Optimizing a nanobody against a RelE/StbE family toxin

The target was an addiction module toxin of the RelE/StbE family, from Pseudomonadota.

Target sequence: MNLRYTPQARSDLAEIHDYIAQENPAAARRVVQLVRDSAKALPDNPLVGRPGRVPGTRELAIGRFPFVLAYRVSSDEVQILSVIHTARAWPESF

Starting nanobody, numbered sequentially along the chain: QVQLVESGGGLVQAGGSLRLSCAASGSLLFLYNVGWYRQAPGKQRELVAAIMADGTTKYADSVKGRFTLSRDNAKNTVYLQMNSLKPEDTAVYYCNVKGRESYWGQGTQVTVSS

The predicted pose of the binder on its target:
Amino acid sequence: MNLRYTPQARSDLAEIHDYIAQENPAAARRVVQLVRDSAKALPDNPLVGRPGRVPGTRELAIGRFPFVLAYRVSSDEVQILSVIHTARAWPESF
Amino acid sequence: QVQLVESGGGLVQAGGSLRLSCAASGSLLFLYNVGWYRQAPGKQRELVAAIMADGTTKYADSVKGRFTLSRDNAKNTVYLQMNSLKPEDTAVYYCNVKGRESYWGQGTQVTVSS
């Protein structure tokens, strides 16, 4: 099974890297590597992520960081669709 | 997975000051919105202060002007400076972050005597 990144997923990863690197360049490299390593494992275990919010997609949590990989599985490939920052919904009231 | 440890609580006289710390491991605090909650005996837990990932701070009306949030990204720590403390501020103080899951510290007791 092949692994492919969409242009959106590549852009997402670059944006996440740049965001973290403003505060901690070493952590930025570590997070990017963790994303790549997580994605690289998907062809061997394509159903490990949860069903995604978009029908036909799946989401894999990225370690202890507030990111998920959104991906799609076809017969021939795993396609990484986006990398999503998940820590946005709080606080609800003030 | 994300572990939060509060510290800096204690007993202080009214009008005094304390600085609470919320230190994190297992993730980077600046990626989250971070909240300080407090709960007095017999009362509901209430949000008193929050620092957003972008650095914006928000405060409950009851603490505005007395409490100040700050963040040290190198130490992966958020601070709550509490000045002009009142007996009504007596509570267990908790820090909290939310991602896909909610993470809470164990709490630190603040007691303000008159």
């Amino acid at each position: 099974m092949n692994l492919r990144y969409t242009p959106q997923a590549r852009s997402d990863l670059a944006e996440i890297h740049d965001y973290i690197a403003q505060e901690n360049p070493a952590a930025a490299r570590r997070v990017v590597q963790l994303v790549r390593d997580s994605a690289k494992a998907l062809p061997d275990n394509p159903l490990v992520g949860r069903p995604g919010r978009v029908p036909g997609t799946r989401e894999l949590a990225i370690g202890r960081f507030p990111f998920v990989l959104a991906y799609r599985v076809s017969s021939d490939e795993v396609q990484i669709l986006s990398v999503i920052h998940t820590a946005r919904a709080w606080p609800e009231s003030f | 997975q994300v572990q939060l440890v509060e510290s800096g609580g204690g007993l202080v006289q009214a009008g005094g000051s304390l600085r609470l710390s919320c230190a994190a491991s297992g993730s980077l605090l600046f990626l989250y919105n971070v909240g300080w909650y407090r709960q007095a005996p017999g009362k509901q837990r209430e949000l008193v202060a929050a620092i957003m990932a972008d650095g914006t701070t928000k405060y409950a009306d009851s603490v505005k002007g007395r409490f100040t949030l700050s963040r040290d990204n190198a130490k992966n720590t958020v601070y709550l400076q509490m000045n002009s403390l009142k007996p009504e501020d007596t509570a267990v103080y908790y820090c909290n972050v939310k991602g896909r899951e909610s993470y809470w510290g164990q709490g630190t007791q603040v007691t303000v005597s008159s």

All structures and outcomes here are computed predictions, with no experimental check behind them.

Trial 1. Relative to the starting sequence, Y32F in CDR1 plus A50V in CDR2 was predicted to favor complex formation. Y32 had hydrogen bonded to the backbone of target R64 and touched P66 and A87, whereas F32 kept only P66. V50 lay against target W90, as the alanine had, and binder L31 picked up target F65. A more hydrophobic surface may have suited these loops, though neither edit was tested alone. The pair became the parent sequence.

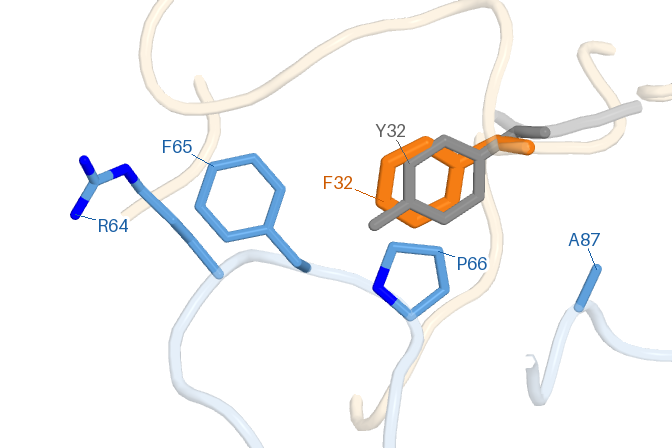
Y32F near target R64, F65, P66 and A87, with the old side chain gray, the new one orange and target residues blue. Only one of the repeated predictions is pictured each time, with dashes for its possible hydrogen bonds; only those that persist from model to model count as bonds in the text.

Trial 2. With A53V in CDR2, the binder was predicted to grip the target far worse. A53 had made a backbone hydrogen bond to target Y19, but the variant could not be placed reliably, so its contacts were unknown. Branching right beside the backbone may have crowded that bond. The parent sequence kept A53.

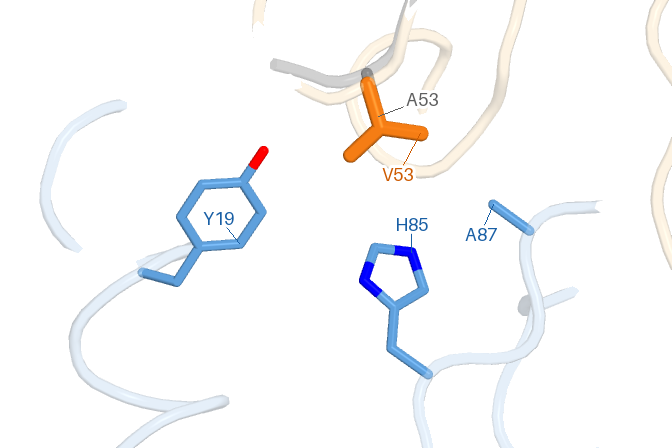
A53V laid onto the parent's pose, with target Y19, H85 and A87.

Trial 3. Bearing F32I and G35W, both in CDR1, the binder was expected to bind far less strongly. F32 had rested on target P66, and G35 had only grazed target W90. No dependable arrangement emerged for the variant. Losing the flat ring could have hurt, as could forcing tryptophan into a glycine's space, and both edits were dropped.

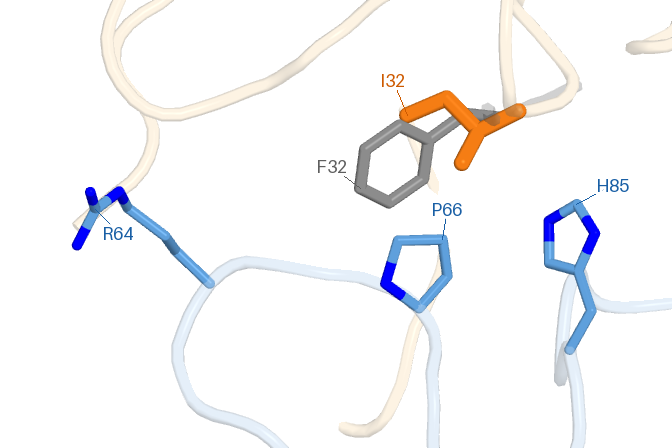
F32I laid onto the parent's pose, with target R64, P66 and H85.

Trial 4. With K98R in CDR3, the modelled complex seemed more tightly bound. The lysine had touched target R88 and W90, while the arginine touched only W90. Elsewhere, binder R100 gained packing against target R50 and binder Q1 left target R64. Arginine's flat guanidinium group may have sat better against the tryptophan, although the contacts gave no clear explanation. K98R was carried forward.

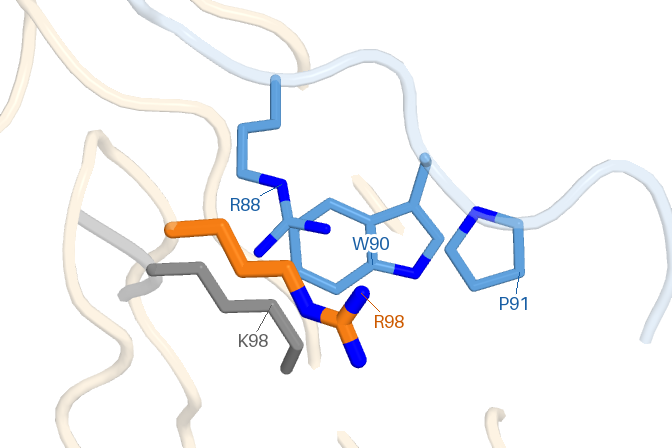
K98R with target R88, W90 and P91.

Trial 5. Relative to the parent sequence, R100Y in CDR3 seemed to favor complex formation in the prediction. R100 had lain against target R50 and A61, putting two positive charges close together. Y100 kept both contacts, added target V68, hydrogen bonded to R50 and made a backbone hydrogen bond to T86. Binder V2 also reached target R64, and binder V50 reached target F94. Replacing repulsion with a neutral, hydrogen-bonding ring was the likely benefit, and the edit stayed.

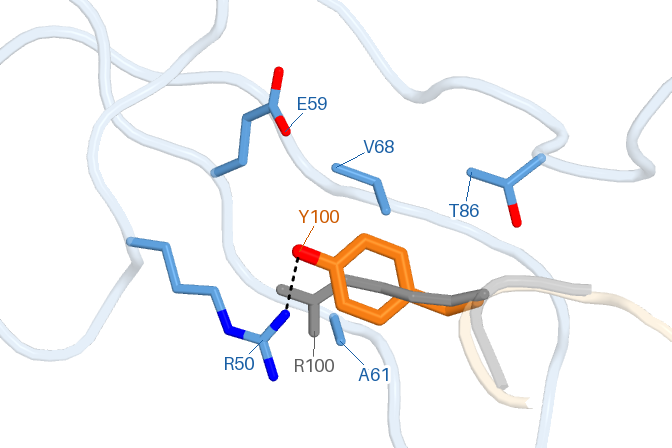
R100Y with target R50, E59, A61, V68 and T86.

Trial 6. With S27R and F32I in CDR1, the computed grip on the target was much worse. S27 had hydrogen bonded to the backbone of target R64, and F32 had covered target P66. The variant's position was too uncertain to read contacts from. A long cation next to R64 could have been unwelcome, but F32I had also been part of the loss in trial 3. Neither edit was kept.

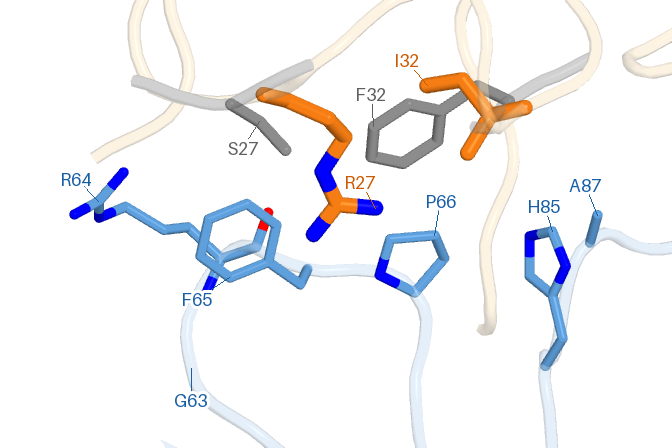
S27R and F32I laid onto the parent's pose, with target G63, R64, F65, P66, H85 and A87.

Trial 7. Bearing V34I in CDR1 and A53Y in CDR2, the binder was predicted to bind more strongly. V34 had hardly reached target W90, and I34 made no consistent contact. Y53 kept the backbone hydrogen bond to target Y19 and spread its ring over Y19, H85, A87 and R88. Binder F32, N33 and M52 gained target F65, A87 and P91, respectively. Against that, binder L28 left target A27, and the hydrogen bonds from binder Y37 and Y100 to target E92 and R50 disappeared. The new ring looked like the main contributor, though an indirect effect of I34 remained possible. Both entered the parent sequence.

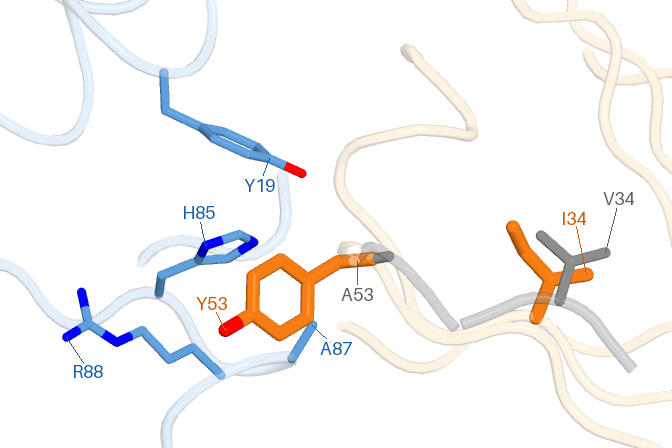
A53Y and V34I with target Y19, H85, A87 and R88.

Trial 8. With F32V and N33F in CDR1, the predicted complex seemed far more loosely bound. F32 had covered target F65 and P66, while N33 had touched target A87 and hydrogen bonded to its backbone. The variant had no trustworthy placement. Valine offers less surface than the ring, and a phenylalanine side chain cannot replace asparagine's hydrogen bond, so either might have been responsible. The parent sequence stood.

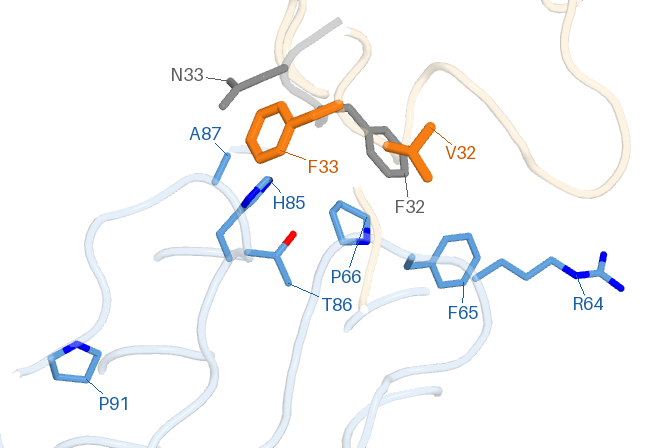
N33F and F32V with target R64, F65, P66, H85, T86, A87 and P91.

Trial 9. Compared with the parent sequence, G26E plus L31Q in CDR1 was predicted to disfavor complex formation heavily. G26 had made a backbone hydrogen bond to target R64, which E26 scarcely reached. L31 had nestled among target Y19, I20, F65, P66 and F67, with a backbone hydrogen bond to H85. Q31 still bonded to H85 but packed against only I20 and P66. Binder V2 and S27 also lost target R64, and binder F30 lost target Y19. A polar amide probably suited this greasy pocket poorly, though losing the flexible glycine could also have mattered. Both were discarded.

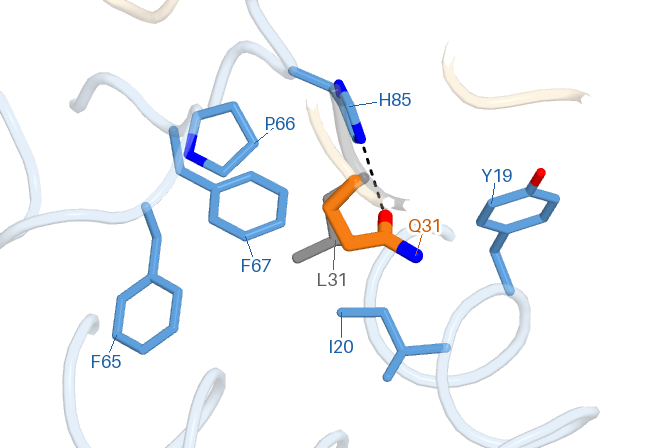
L31Q with target Y19, I20, F65, P66, F67 and H85.

Trial 10. With N33L in CDR1 and Y103L in CDR3, the binder was expected to hold the target far worse. N33 had bonded to the backbone of target A87, whereas Y103 had only brushed target G63 and R64. No reliable complex was obtained. Leucine is close to asparagine in size but lacks its polar group, which made N33L the more obvious suspect, without clearing Y103L. Neither went forward.

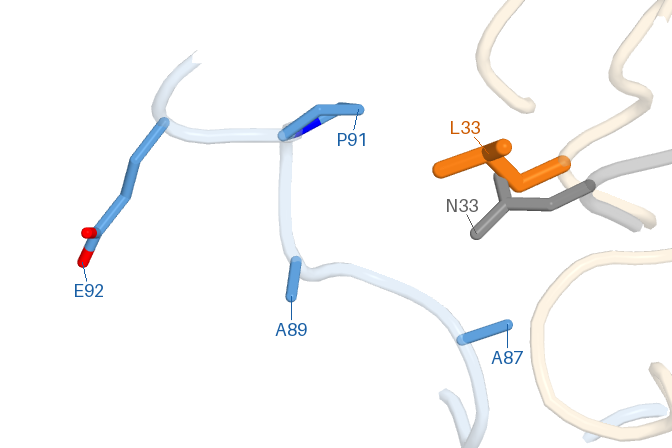
N33L with target A87, A89, P91 and E92.

Trial 11. Carrying L31F alone, the binder was predicted to bind much less strongly. The leucine had fitted among target Y19, I20, F65, P66 and F67, and with phenylalanine there was no convincing fit to inspect. Since both residues are hydrophobic, the pocket presumably selected for size and shape as well, leaving too little room for a rigid ring. L31 stayed.

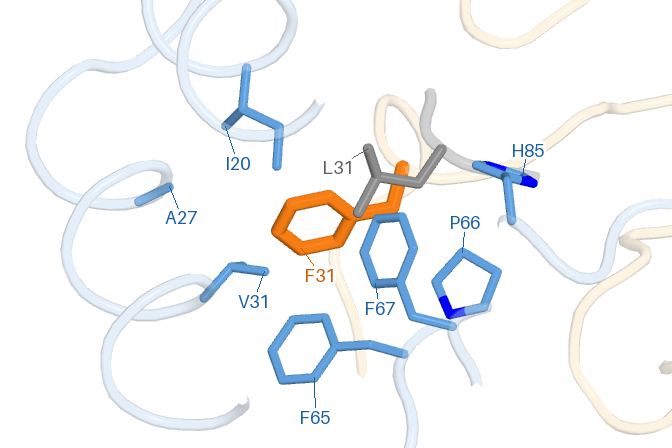
L31F with target I20, A27, V31, F65, P66, F67 and H85.

Trial 12. With N33H in CDR1 and K58R in CDR2, the computed complex seemed more loosely bound. H33 touched target A87, R88 and W90 but lacked asparagine's hydrogen bond to the A87 backbone. R58 lay against target F94, just as the lysine had. Binder F32, M52 and Y53 lost target F65, P91 and R88, respectively. The bulkier histidine may have displaced its neighbors, but the two edits were not separated. The parent sequence was unchanged.

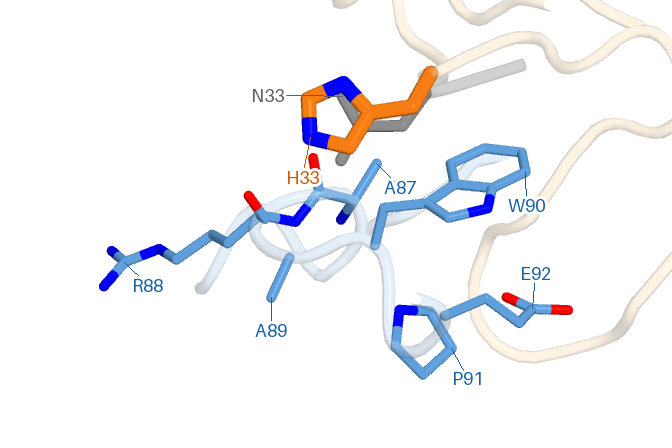
N33H with target A87, R88, A89, W90, P91 and E92.

Trial 13. Relative to the parent sequence, Y53K seemed to strongly disfavor formation of the modelled complex. K53 preserved the backbone hydrogen bond to target Y19, but of the four residues the ring had covered, only H85 remained. Binder M52 moved from target P91 to W90, binder V2 and N33 lost packing, and binder L28 regained target A27. A thin, positive side chain near target R88 was probably a poor substitute for a broad ring. Y53 was retained.

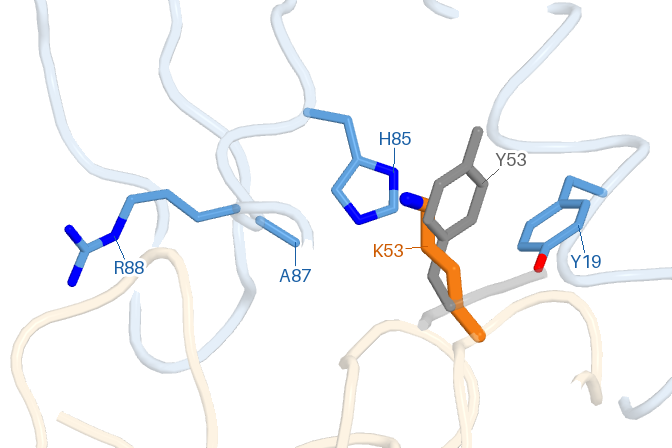
Y53K with target Y19, H85, A87 and R88.

Trial 14. With Y100S, the predicted grip on the target was worse. The tyrosine had by then been lying against target R50, A61, V68 and W90. Serine gave up all of that but hydrogen bonded to target T86 through both backbone and side chain. Binder N33 swapped target A87 for W90, binder Y37 also engaged W90, and binder M52 left target P91. The new bonds apparently did not make up for the missing ring, so the edit was dropped.

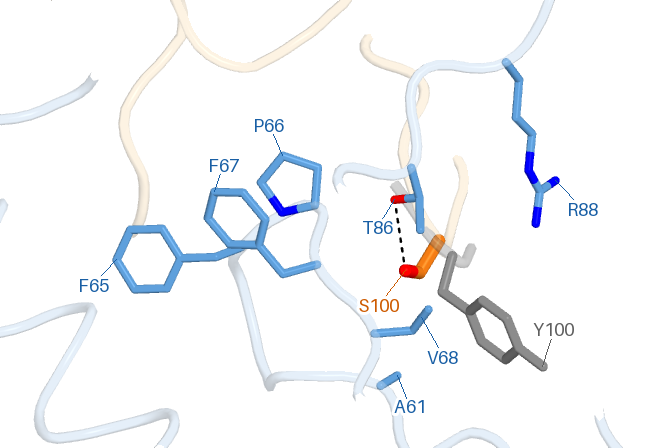
Y100S with target A61, F65, P66, F67, V68, T86 and R88.

Trial 15. Bearing Y100F, the binder was computed to bind far less strongly. F100 kept target R50, A61 and V68 but lost W90. Binder N33 and R98 shifted their packing from target A87 and E92 toward W90, and binder L28 touched target A27. The contacts did not explain so large a loss, especially as the parent's Y100 no longer hydrogen bonded to R50. Since serine had cost less, a hydroxyl may have been valuable in this partly polar site. The parent sequence kept its tyrosine.

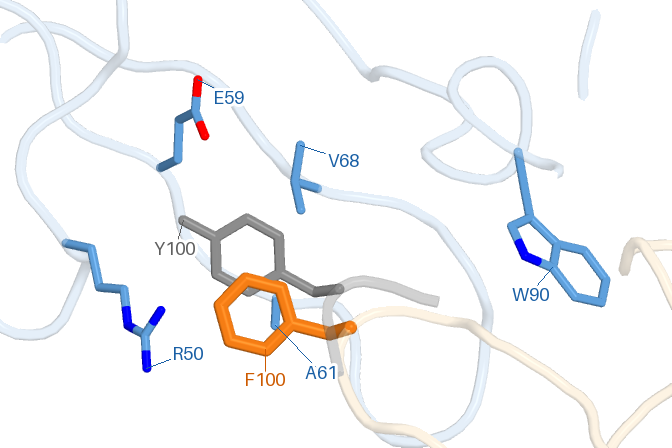
Y100F with target R50, E59, A61, V68 and W90.

Trial 16. With F32Y and Y100R, both returns to starting residues, the predicted complex seemed much more loosely bound. Y32 recovered its hydrogen bond to the backbone of target R64 and kept P66, but lost F65. R100 formed a salt bridge with target E59 and kept V68, yet lost A61 and W90 and again sat close to the positive R50. Binder N33 moved from target A87 to R88 and W90, and binder V2 left target R64. The result agreed with trials 1 and 5, suggesting that the added polar contacts did not offset the repulsion and lost packing. Neither edit was adopted.

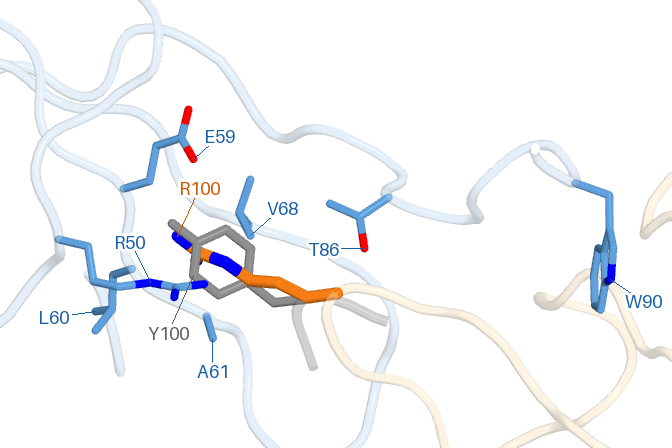
Y100R with target R50, E59, L60, A61, V68, T86 and W90.

The best design overall was the one from trial 7, carrying Y32F, V34I, A50V, A53Y, K98R and R100Y. It had a confidently modelled interface and was predicted to bind far better than the start.

Final sequence: QVQLVESGGGLVQAGGSLRLSCAASGSLLFLFNIGWYRQAPGKQRELVAVIMYDGTTKYADSVKGRFTLSRDNAKNTVYLQMNSLKPEDTAVYYCNVRGYESYWGQGTQVTVSS

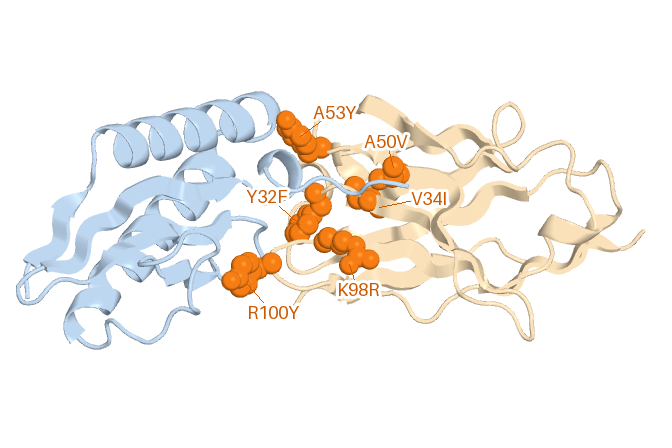
The whole final complex, with the target pale blue, the binder pale orange and the side chains that differ from the start as orange spheres.

For this target, the predictions favored an interface centered on CDR1. Binder position 31 wanted leucine in the pocket formed by target Y19, I20, F65, P66 and F67, flanked by L28, F30 and F32. Small residues at binder 26 and 27 hydrogen bonded to target R64, and binder N33 to the backbone of target A87. Every variant that changed these three positions or replaced F32 fared worse, although always with two edits at once.

Outside CDR1, the predictions favored tyrosine at binder 53, across target Y19, H85, A87 and R88, and at binder 100, against target R50, A61, V68 and W90. Arginine was preferred to lysine at binder 98, where it ended up in a salt bridge with target E92. Binder E101 paired with target R50, while binder L47, V50 and K58 covered target F94.

The choices to avoid, by these predictions, were phenylalanine and probably glutamine at 31, valine or lysine at 53, and arginine, serine or phenylalanine at 100. Replacing the ring at 32 with a beta-branched residue also looked risky.